The target is a plasmid stabilization protein from the Nitrospinae/Tectomicrobia group.

Target sequence: MIPVIFHQDAEAELKEAIAYYERQRAGLGISFQTEVEEAVQLIQQNPRRFPRHHEFGLRGYQTKRFPYTIFYLELDEAAWIVAVAHQRRRPGYWAHRISM

Starting antibody Fv, numbered sequentially along each chain: VH: QVQLQESGPGLVKPSETLSLTCTVSGGSVSSRSALWGWIRQPPGKGLEWIGSIFNEEITLYNPSLKSRVTISVDTSKNQFSLKMNSMTAADTAVYYCARADPPPELPGIVSGKLNIGYWGQGTLVTVSS VL: QSALTQPPSVSGAPGQRVAISCTGSSANIGAGYAVHWYQQLPRTAPKLLIYGNSNRPSGVPDRFSGSQSGTSASLVITGLQPEDEADYFCQSWDSSLSATVFGTGTKVTVL

Predicted structure:
Amino acid sequence: MIPVIFHQDAEAELKEAIAYYERQRAGLGISFQTEVEEAVQLIQQNPRRFPRHHEFGLRGYQTKRFPYTIFYLELDEAAWIVAVAHQRRRPGYWAHRISM
Amino acid sequence: QVQLQESGPGLVKPSETLSLTCTVSGGSVSSRSALWGWIRQPPGKGLEWIGSIFNEEITLYNPSLKSRVTISVDTSKNQFSLKMNSMTAADTAVYYCARADPPPELPGIVSGKLNIGYWGQGTLVTVSS
Amino acid sequence: QSALTQPPSVSGAPGQRVAISCTGSSANIGAGYAVHWYQQLPRTAPKLLIYGNSNRPSGVPDRFSGSQSGTSASLVITGLQPEDEADYFCQSWDSSLSATVFGTGTKVTVL
């Protein structure tokens, strides 16, 4: 399994989403966290597992029960989680994370 | 150590298409840890980002230039290229190819955006009739 | 009108301290986007000097330092040397332009 690396803003997005869902209903934030953690493990096993999205061509996992997409890239020696993006956010709001 | 070298015409007529190539040595243009891009500098003026390509397919262009710019990779020649249509005198500049890398990693966290650590020598492109 | 504004020039005698400002807005530096700095010696390509607001790449002397506060950033050169005579550019991301932007550039003159 390759290591996974979070962009610091992606980690913050994950933590914020978990806290938001837990405030909505006890255990809902844990359910979101569990789905994300399982997806990350699948990415670590095979970084090419999830399809490329049309938005900038990064690979993405769309959460099943939540309106989020996890955008990531395969680096030479790691999987890089670039964004934990709510689907209502402006497409590409995270583009600076992969810019020059 | 990675080195970048621009090649292409030094003179382009108005309305024609500029085609520049960057040859990569000491590294692979197919590296998934690097962003390849183009920046230009009009004589005596500041720098303007044109665009970049990551992982051979993921392009990001300066919106002010996007309608006439294409960046592509040729892995068989270890090169990446810039094509810019409809050249005008305002496009006269030194054109640099460049590579940007992630900052040195902290354990488990990558902070900031990629930084441009490698530049070609630059090639002057003059647009004149 | 430039997204990142720098003074056109600054000067100092050898051994002195100079500071170069990079003034942005809430769309770039003020939104928390990192600032990078480049040194461009005459007739050469730019060279990365500072990344991520304040970090020095290997080989850059510790007399160069960067900082960021609010909507602005600063590059400071202490112990000014004749070889520091160059143009200096800041760089960040601008969310309103959806683009990487460079500062207007500052010429440092060593007296």

All structures and binding outcomes here came from computation, and none was measured.

The first step was VH R32F in CDR-H1. The arginine had formed a salt bridge with target E74 and rested against L75, though it also sat near the like charges of R48 and R52. The mutation was predicted to diminish binding, so the starting design remained the incumbent. Phenylalanine still touched target E74 and L75 and kept a backbone hydrogen bond to D76, but the salt bridge was gone. That charge pair was probably worth more than the nearby repulsion cost.

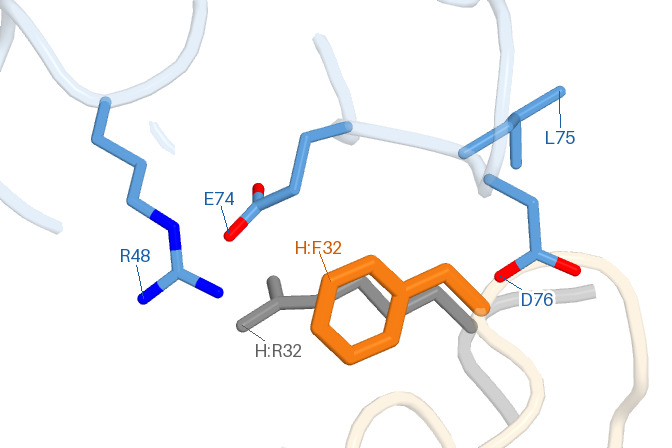
VH R32F beside target R48, E74, L75 and D76, with the old side chain in gray, the new one in orange and target residues in blue. Only one of the repeated predictions is pictured each time, with dashes for its possible hydrogen bonds; the text counts only contacts that most of the models share.

Next came VH S33T and L35N in CDR-H1, with VH I116W in CDR-H3. The serine had hydrogen-bonded to target D76, the leucine had lain against target S99 and M100, and the isoleucine also met M100. Predicted binding fell sharply, and the set was dropped. No reliable arrangement of the complex emerged, so there were no new contacts to read. Altering two nonpolar neighbors of the methionine at once may have spoiled its pocket.

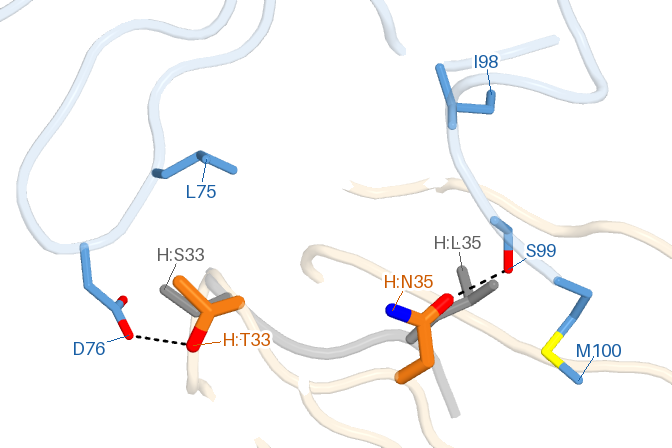
VH L35N and S33T near target L75, D76, I98, S99 and M100.

The third step combined VH I109Y in CDR-H3 with VL Q91M and W93N in CDR-L3. The isoleucine had only grazed the target around F6 and E11, the glutamine had hydrogen-bonded to the backbone of target M100, and the tryptophan had leaned on target H96 and S99. Together they were predicted to diminish binding and were discarded. The tyrosine gained a hydrogen bond to target E11, and the asparagine bonded to H96 and S99, but the methionine lost the bond to M100. That loss may have contributed, though the three effects could not be separated.

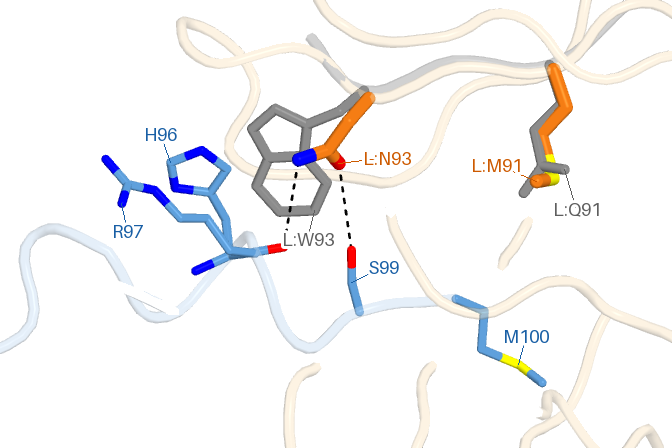
VL W93N and Q91M near target H96, R97, S99 and M100, with the old binder overlaid on the new pose.

VL Q91W then changed that glutamine alone, again replacing the side chain bonded to the target M100 backbone. It too was predicted to diminish binding, leaving the incumbent in place. Tryptophan pressed against the methionine without the hydrogen bond, and VH L35 lost touch with target S99 and M100. Both replacements at this position gave up the same bond, suggesting that a polar partner mattered here.

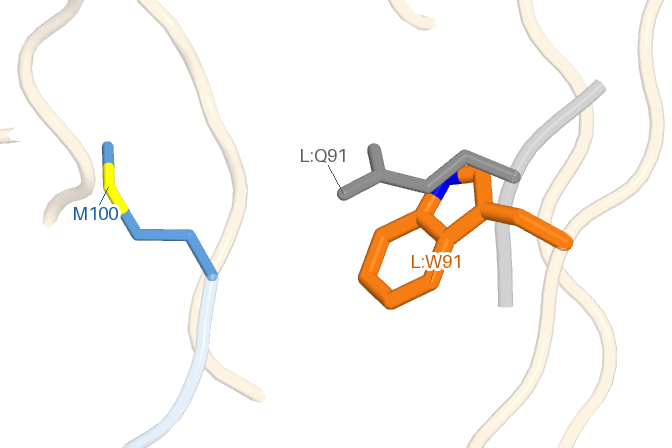
VL Q91W next to target M100.

Step five brought VH S33N, L60F and V110S, one in each heavy-chain CDR. The serine had bonded to target D76, the leucine had touched target F56 and S99, and the valine had nestled against target I5 and W80 while pairing backbones with F6. The trio was predicted to boost binding and became the incumbent. Asparagine kept the hydrogen bonds to D76 and fitted more closely against it, phenylalanine reached target F56 and I98, and the new serine made only light contact. Better fit at the first two sites may have outweighed the loss at the third.

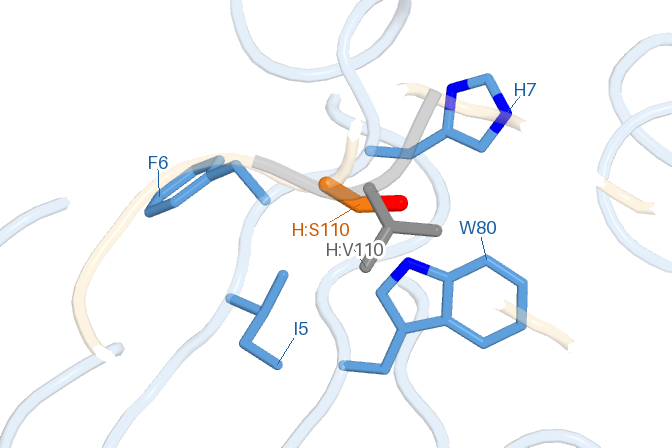
VH V110S near target I5, F6, H7 and W80.

VH N33S, a reversal, was paired with VH G112N in CDR-H3. The asparagine had held both the side chain and backbone of target D76, while the glycine just brushed target H7 and Q8. This pair was predicted to diminish binding greatly and was rejected. Serine kept only the side-chain bond, VH N55 lost its bond to the target E74 backbone, and the new asparagine added little. A looser grip on this loop, or strain from replacing a flexible glycine, could have been responsible.

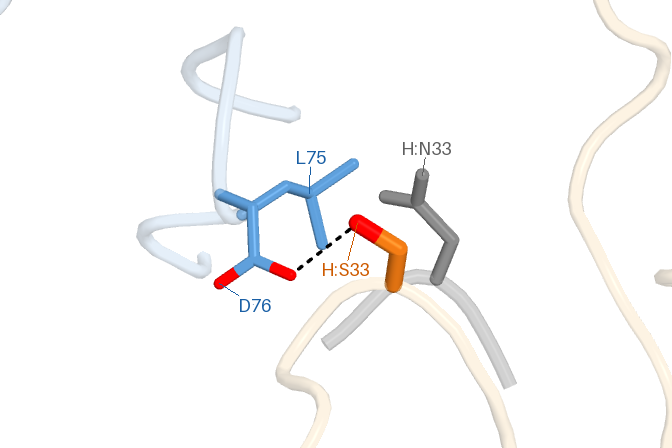
VH N33S beside target L75 and D76.

VH L35P followed, replacing the CDR-H1 leucine that lay against target S99 and M100. The model predicted a boost in binding, and proline joined the incumbent. It only skimmed target I98 and M100, so the contacts did not explain the gain. Its rigid ring may have steadied the loop.

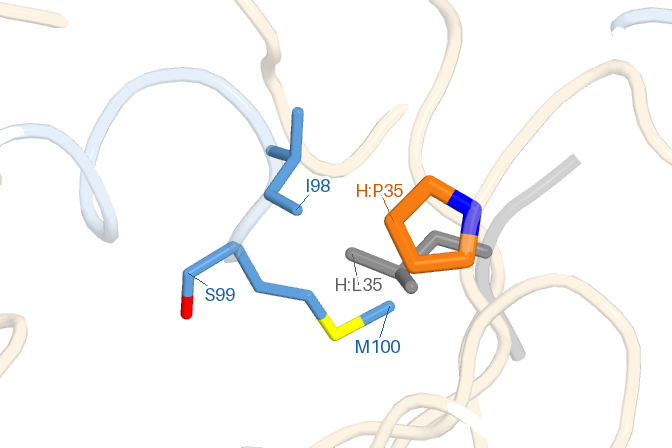
VH L35P near target I98, S99 and M100.

In CDR-H3, VH G108S altered a glycine whose backbone hydrogen-bonded to that of target F6. Predicted binding was essentially unchanged, and the glycine stayed. The serine made no lasting contact, and neighboring VH I109 and S110 also let go of the target. This stretch of the loop apparently contributed little.

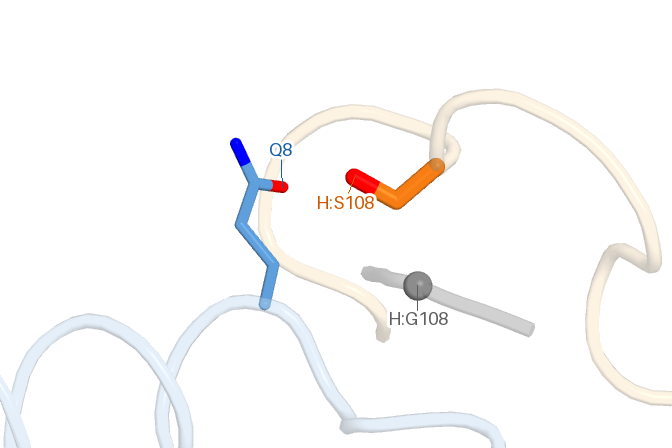
VH G108S near target Q8, with the old binder overlaid on the new pose.

Step nine, VH S52Y, enlarged a CDR-H2 residue that touched target M100. It was predicted to diminish binding severely and was not kept. Tyrosine contacted both S99 and M100 on the target, but VH F54 lost hold of target L75. The ring was probably too large to fit without disturbing its neighbors.

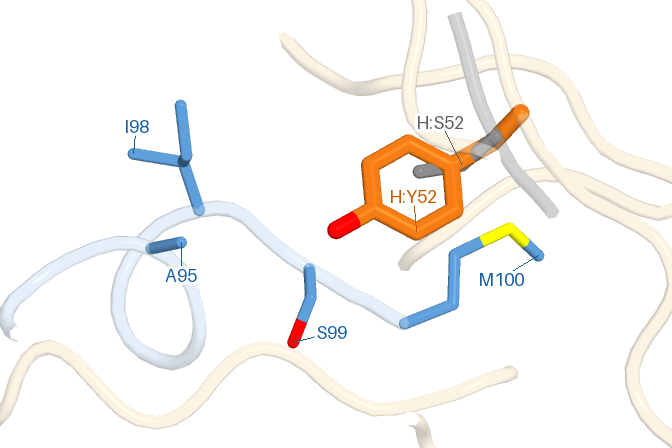
VH S52Y among target A95, I98, S99 and M100.

VH N55L in CDR-H2 was tried with VL W93K. The asparagine had bonded to the target E74 backbone, and the tryptophan had rested on target H96. A steep drop in binding was predicted, and the incumbent stood. Leucine exchanged the hydrogen bond for contact with target L73, while lysine bonded to the backbone at target H96 and S99. The lost bond or a positive charge near target R97 might have hurt, but neither mutation was tested alone.

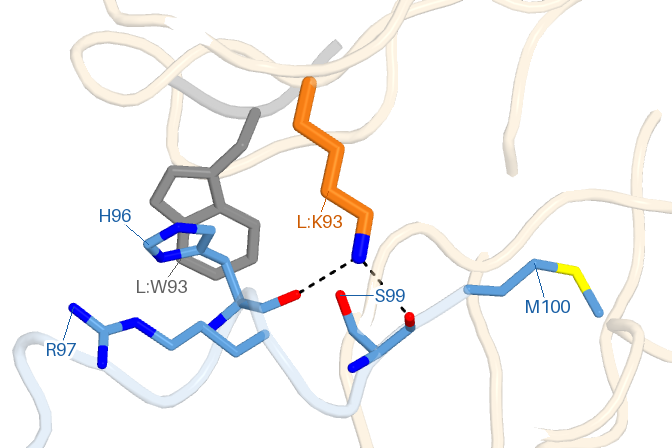
VL W93K near target H96, R97, S99 and M100.

VL W93T then swapped the same tryptophan, which touched target H96, for threonine. This was predicted to boost binding and was carried forward. Threonine kept the H96 contact, while VH P35 closed on target M100 and VH S52 gained a hydrogen bond to the target S99 backbone. A compact side chain may have let the target's tail settle better. The earlier asparagine and lysine had come with other mutations, so they were not clean comparisons.

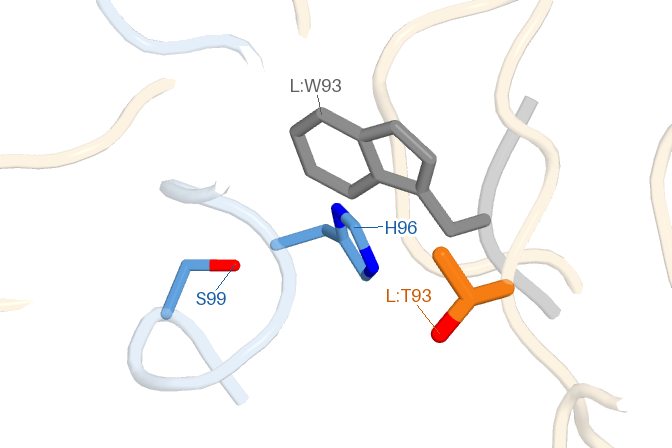
VL W93T beside target H96 and S99.

VH A100Y placed a ring in CDR-H3 where alanine had scarcely reached target M100. It was predicted to diminish binding markedly, so alanine remained. Tyrosine did meet the methionine, but the pose shifted, VH S52 lost its bond to target S99, and VH F54 came away from target L75 and W80. As at VH 52, extra bulk seemed to crowd the methionine's pocket.

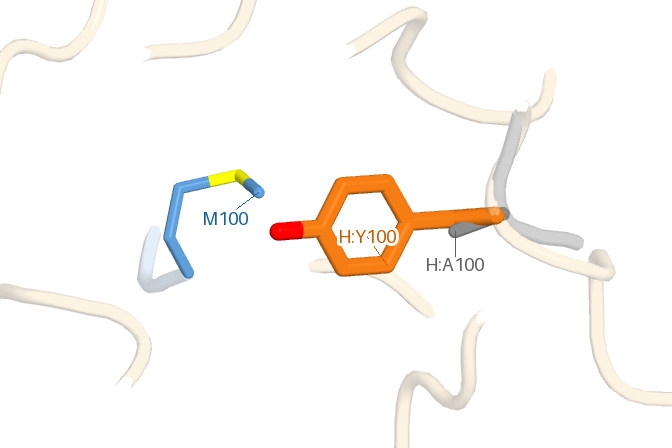
VH A100Y next to target M100, with the old binder overlaid on the new pose.

Step thirteen combined VH F60W, VH P107V in CDR-H3 and VL Y33L in CDR-L1. The phenylalanine had spanned target F56, A95, I98 and S99, the proline had touched target P3, and the tyrosine had lain against target H96. Predicted binding plunged, and all three were set aside. The pose moved, tryptophan lost F56, and the other two sites lost their partners. VH S31 and R32 also gave up hydrogen bonds to target D76, so the damage probably extended beyond the mutated sites.

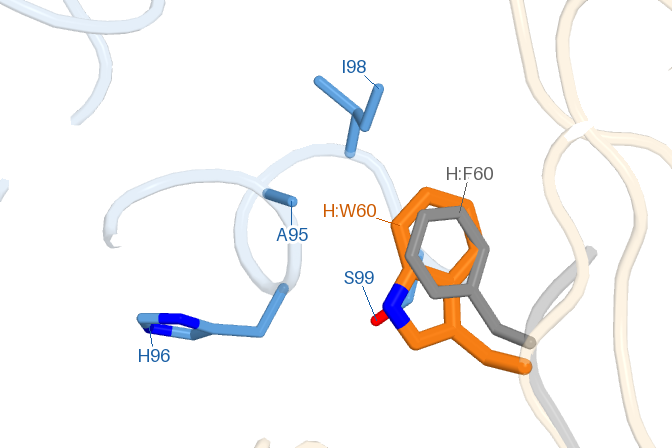
VH F60W near target A95, H96, I98 and S99, with the old binder overlaid on the new pose.

VH F54Y in CDR-H2 came with VH K113E in CDR-H3. The phenylalanine had sat among target L73, L75, W80 and I98, and the lysine had touched target H7 and formed a salt bridge with D9. The pair was predicted to boost binding and became the incumbent. Tyrosine retained L73 and I98 and added a hydrogen bond to the I98 backbone, while glutamate faced the like charge of D9. The new bond was a plausible source of the gain, although neither mutation was isolated.

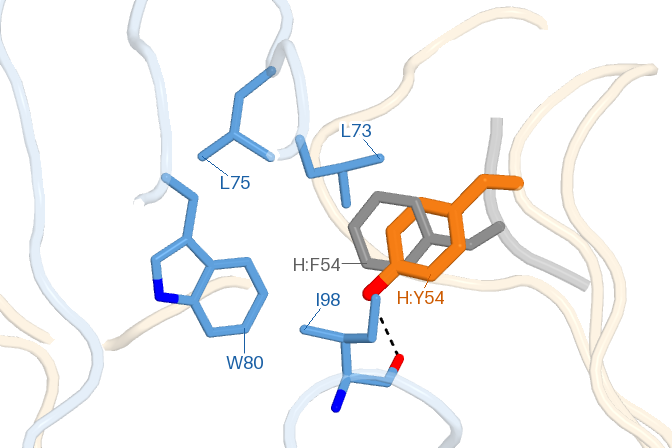
VH F54Y among target L73, L75, W80 and I98.

VH P104I changed a CDR-H3 proline that had no consistent contact with the target. The prediction was for greatly diminished binding, and proline was retained. Isoleucine reached target I5, but VH Y54 lost both its hydrogen bond and its close fit with target I98. The proline may have been holding the loop in a shape that supported contacts elsewhere.

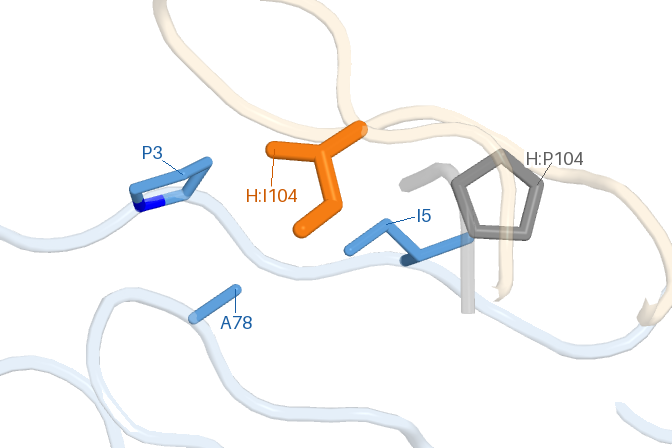
VH P104I near target P3, I5 and A78, with the old binder overlaid on the new pose.

VL Y33Q replaced the CDR-L1 tyrosine resting on target H96. It left predicted binding about the same and was not adopted. Glutamine hydrogen-bonded to the histidine instead, apparently an even trade.

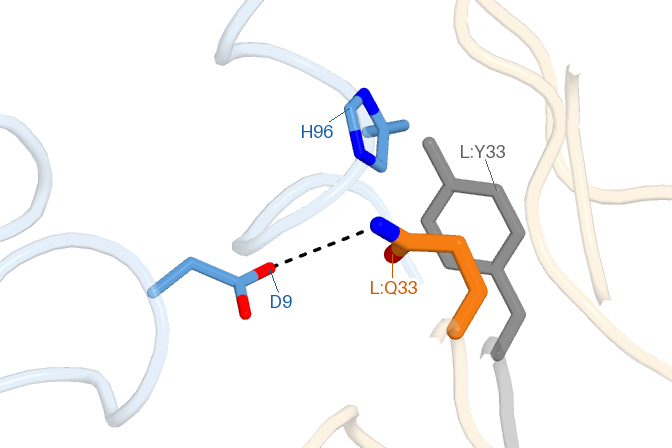
VL Y33Q near target D9 and H96.

The best design overall carried VH S33N, L35P, F54Y, L60F, V110S and K113E, plus VL W93T. It was predicted to bind far better than the start, with a confidently modelled interface.

Its sequence: VH: QVQLQESGPGLVKPSETLSLTCTVSGGSVSSRNAPWGWIRQPPGKGLEWIGSIYNEEITFYNPSLKSRVTISVDTSKNQFSLKMNSMTAADTAVYYCARADPPPELPGISSGELNIGYWGQGTLVTVSS VL: QSALTQPPSVSGAPGQRVAISCTGSSANIGAGYAVHWYQQLPRTAPKLLIYGNSNRPSGVPDRFSGSQSGTSASLVITGLQPEDEADYFCQSTDSSLSATVFGTGTKVTVL

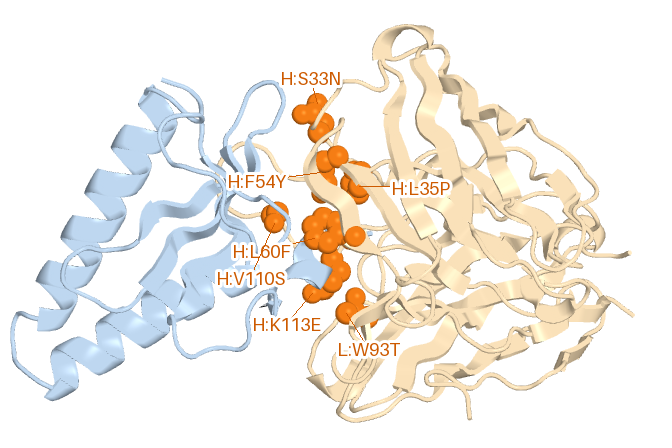
The whole final complex, with the target in pale blue, the binder in pale orange and side chains that differ from the start as orange spheres.

The predictions favored a snug pocket for target M100, lined by VH P35, W49, S52 and I116, with polar VL Q91 and T100 available to its backbone. They favored small residues at VH 52 and 100 and threonine over tryptophan at VL 93. Large rings at VH 52, VH 100 or VL 91 lowered predicted binding despite touching the methionine.

Around target E74 and D76, the favored designs offered a positive charge at VH 32 and hydrogen-bonding side chains at VH 31 and 33, while VH E57 paired with target R52. Aromatic VH Y54 and F60 covered the nonpolar surface of target F56, L73 and I98, with the tyrosine also bonding to backbone. Contacts near target F6 seemed dispensable, and target H96 accepted either a ring or an amide at VL 33. Overall, the predictions favored keeping VH P104 and avoiding added contacts that disturbed the hold on the target's tail or its D76 loop.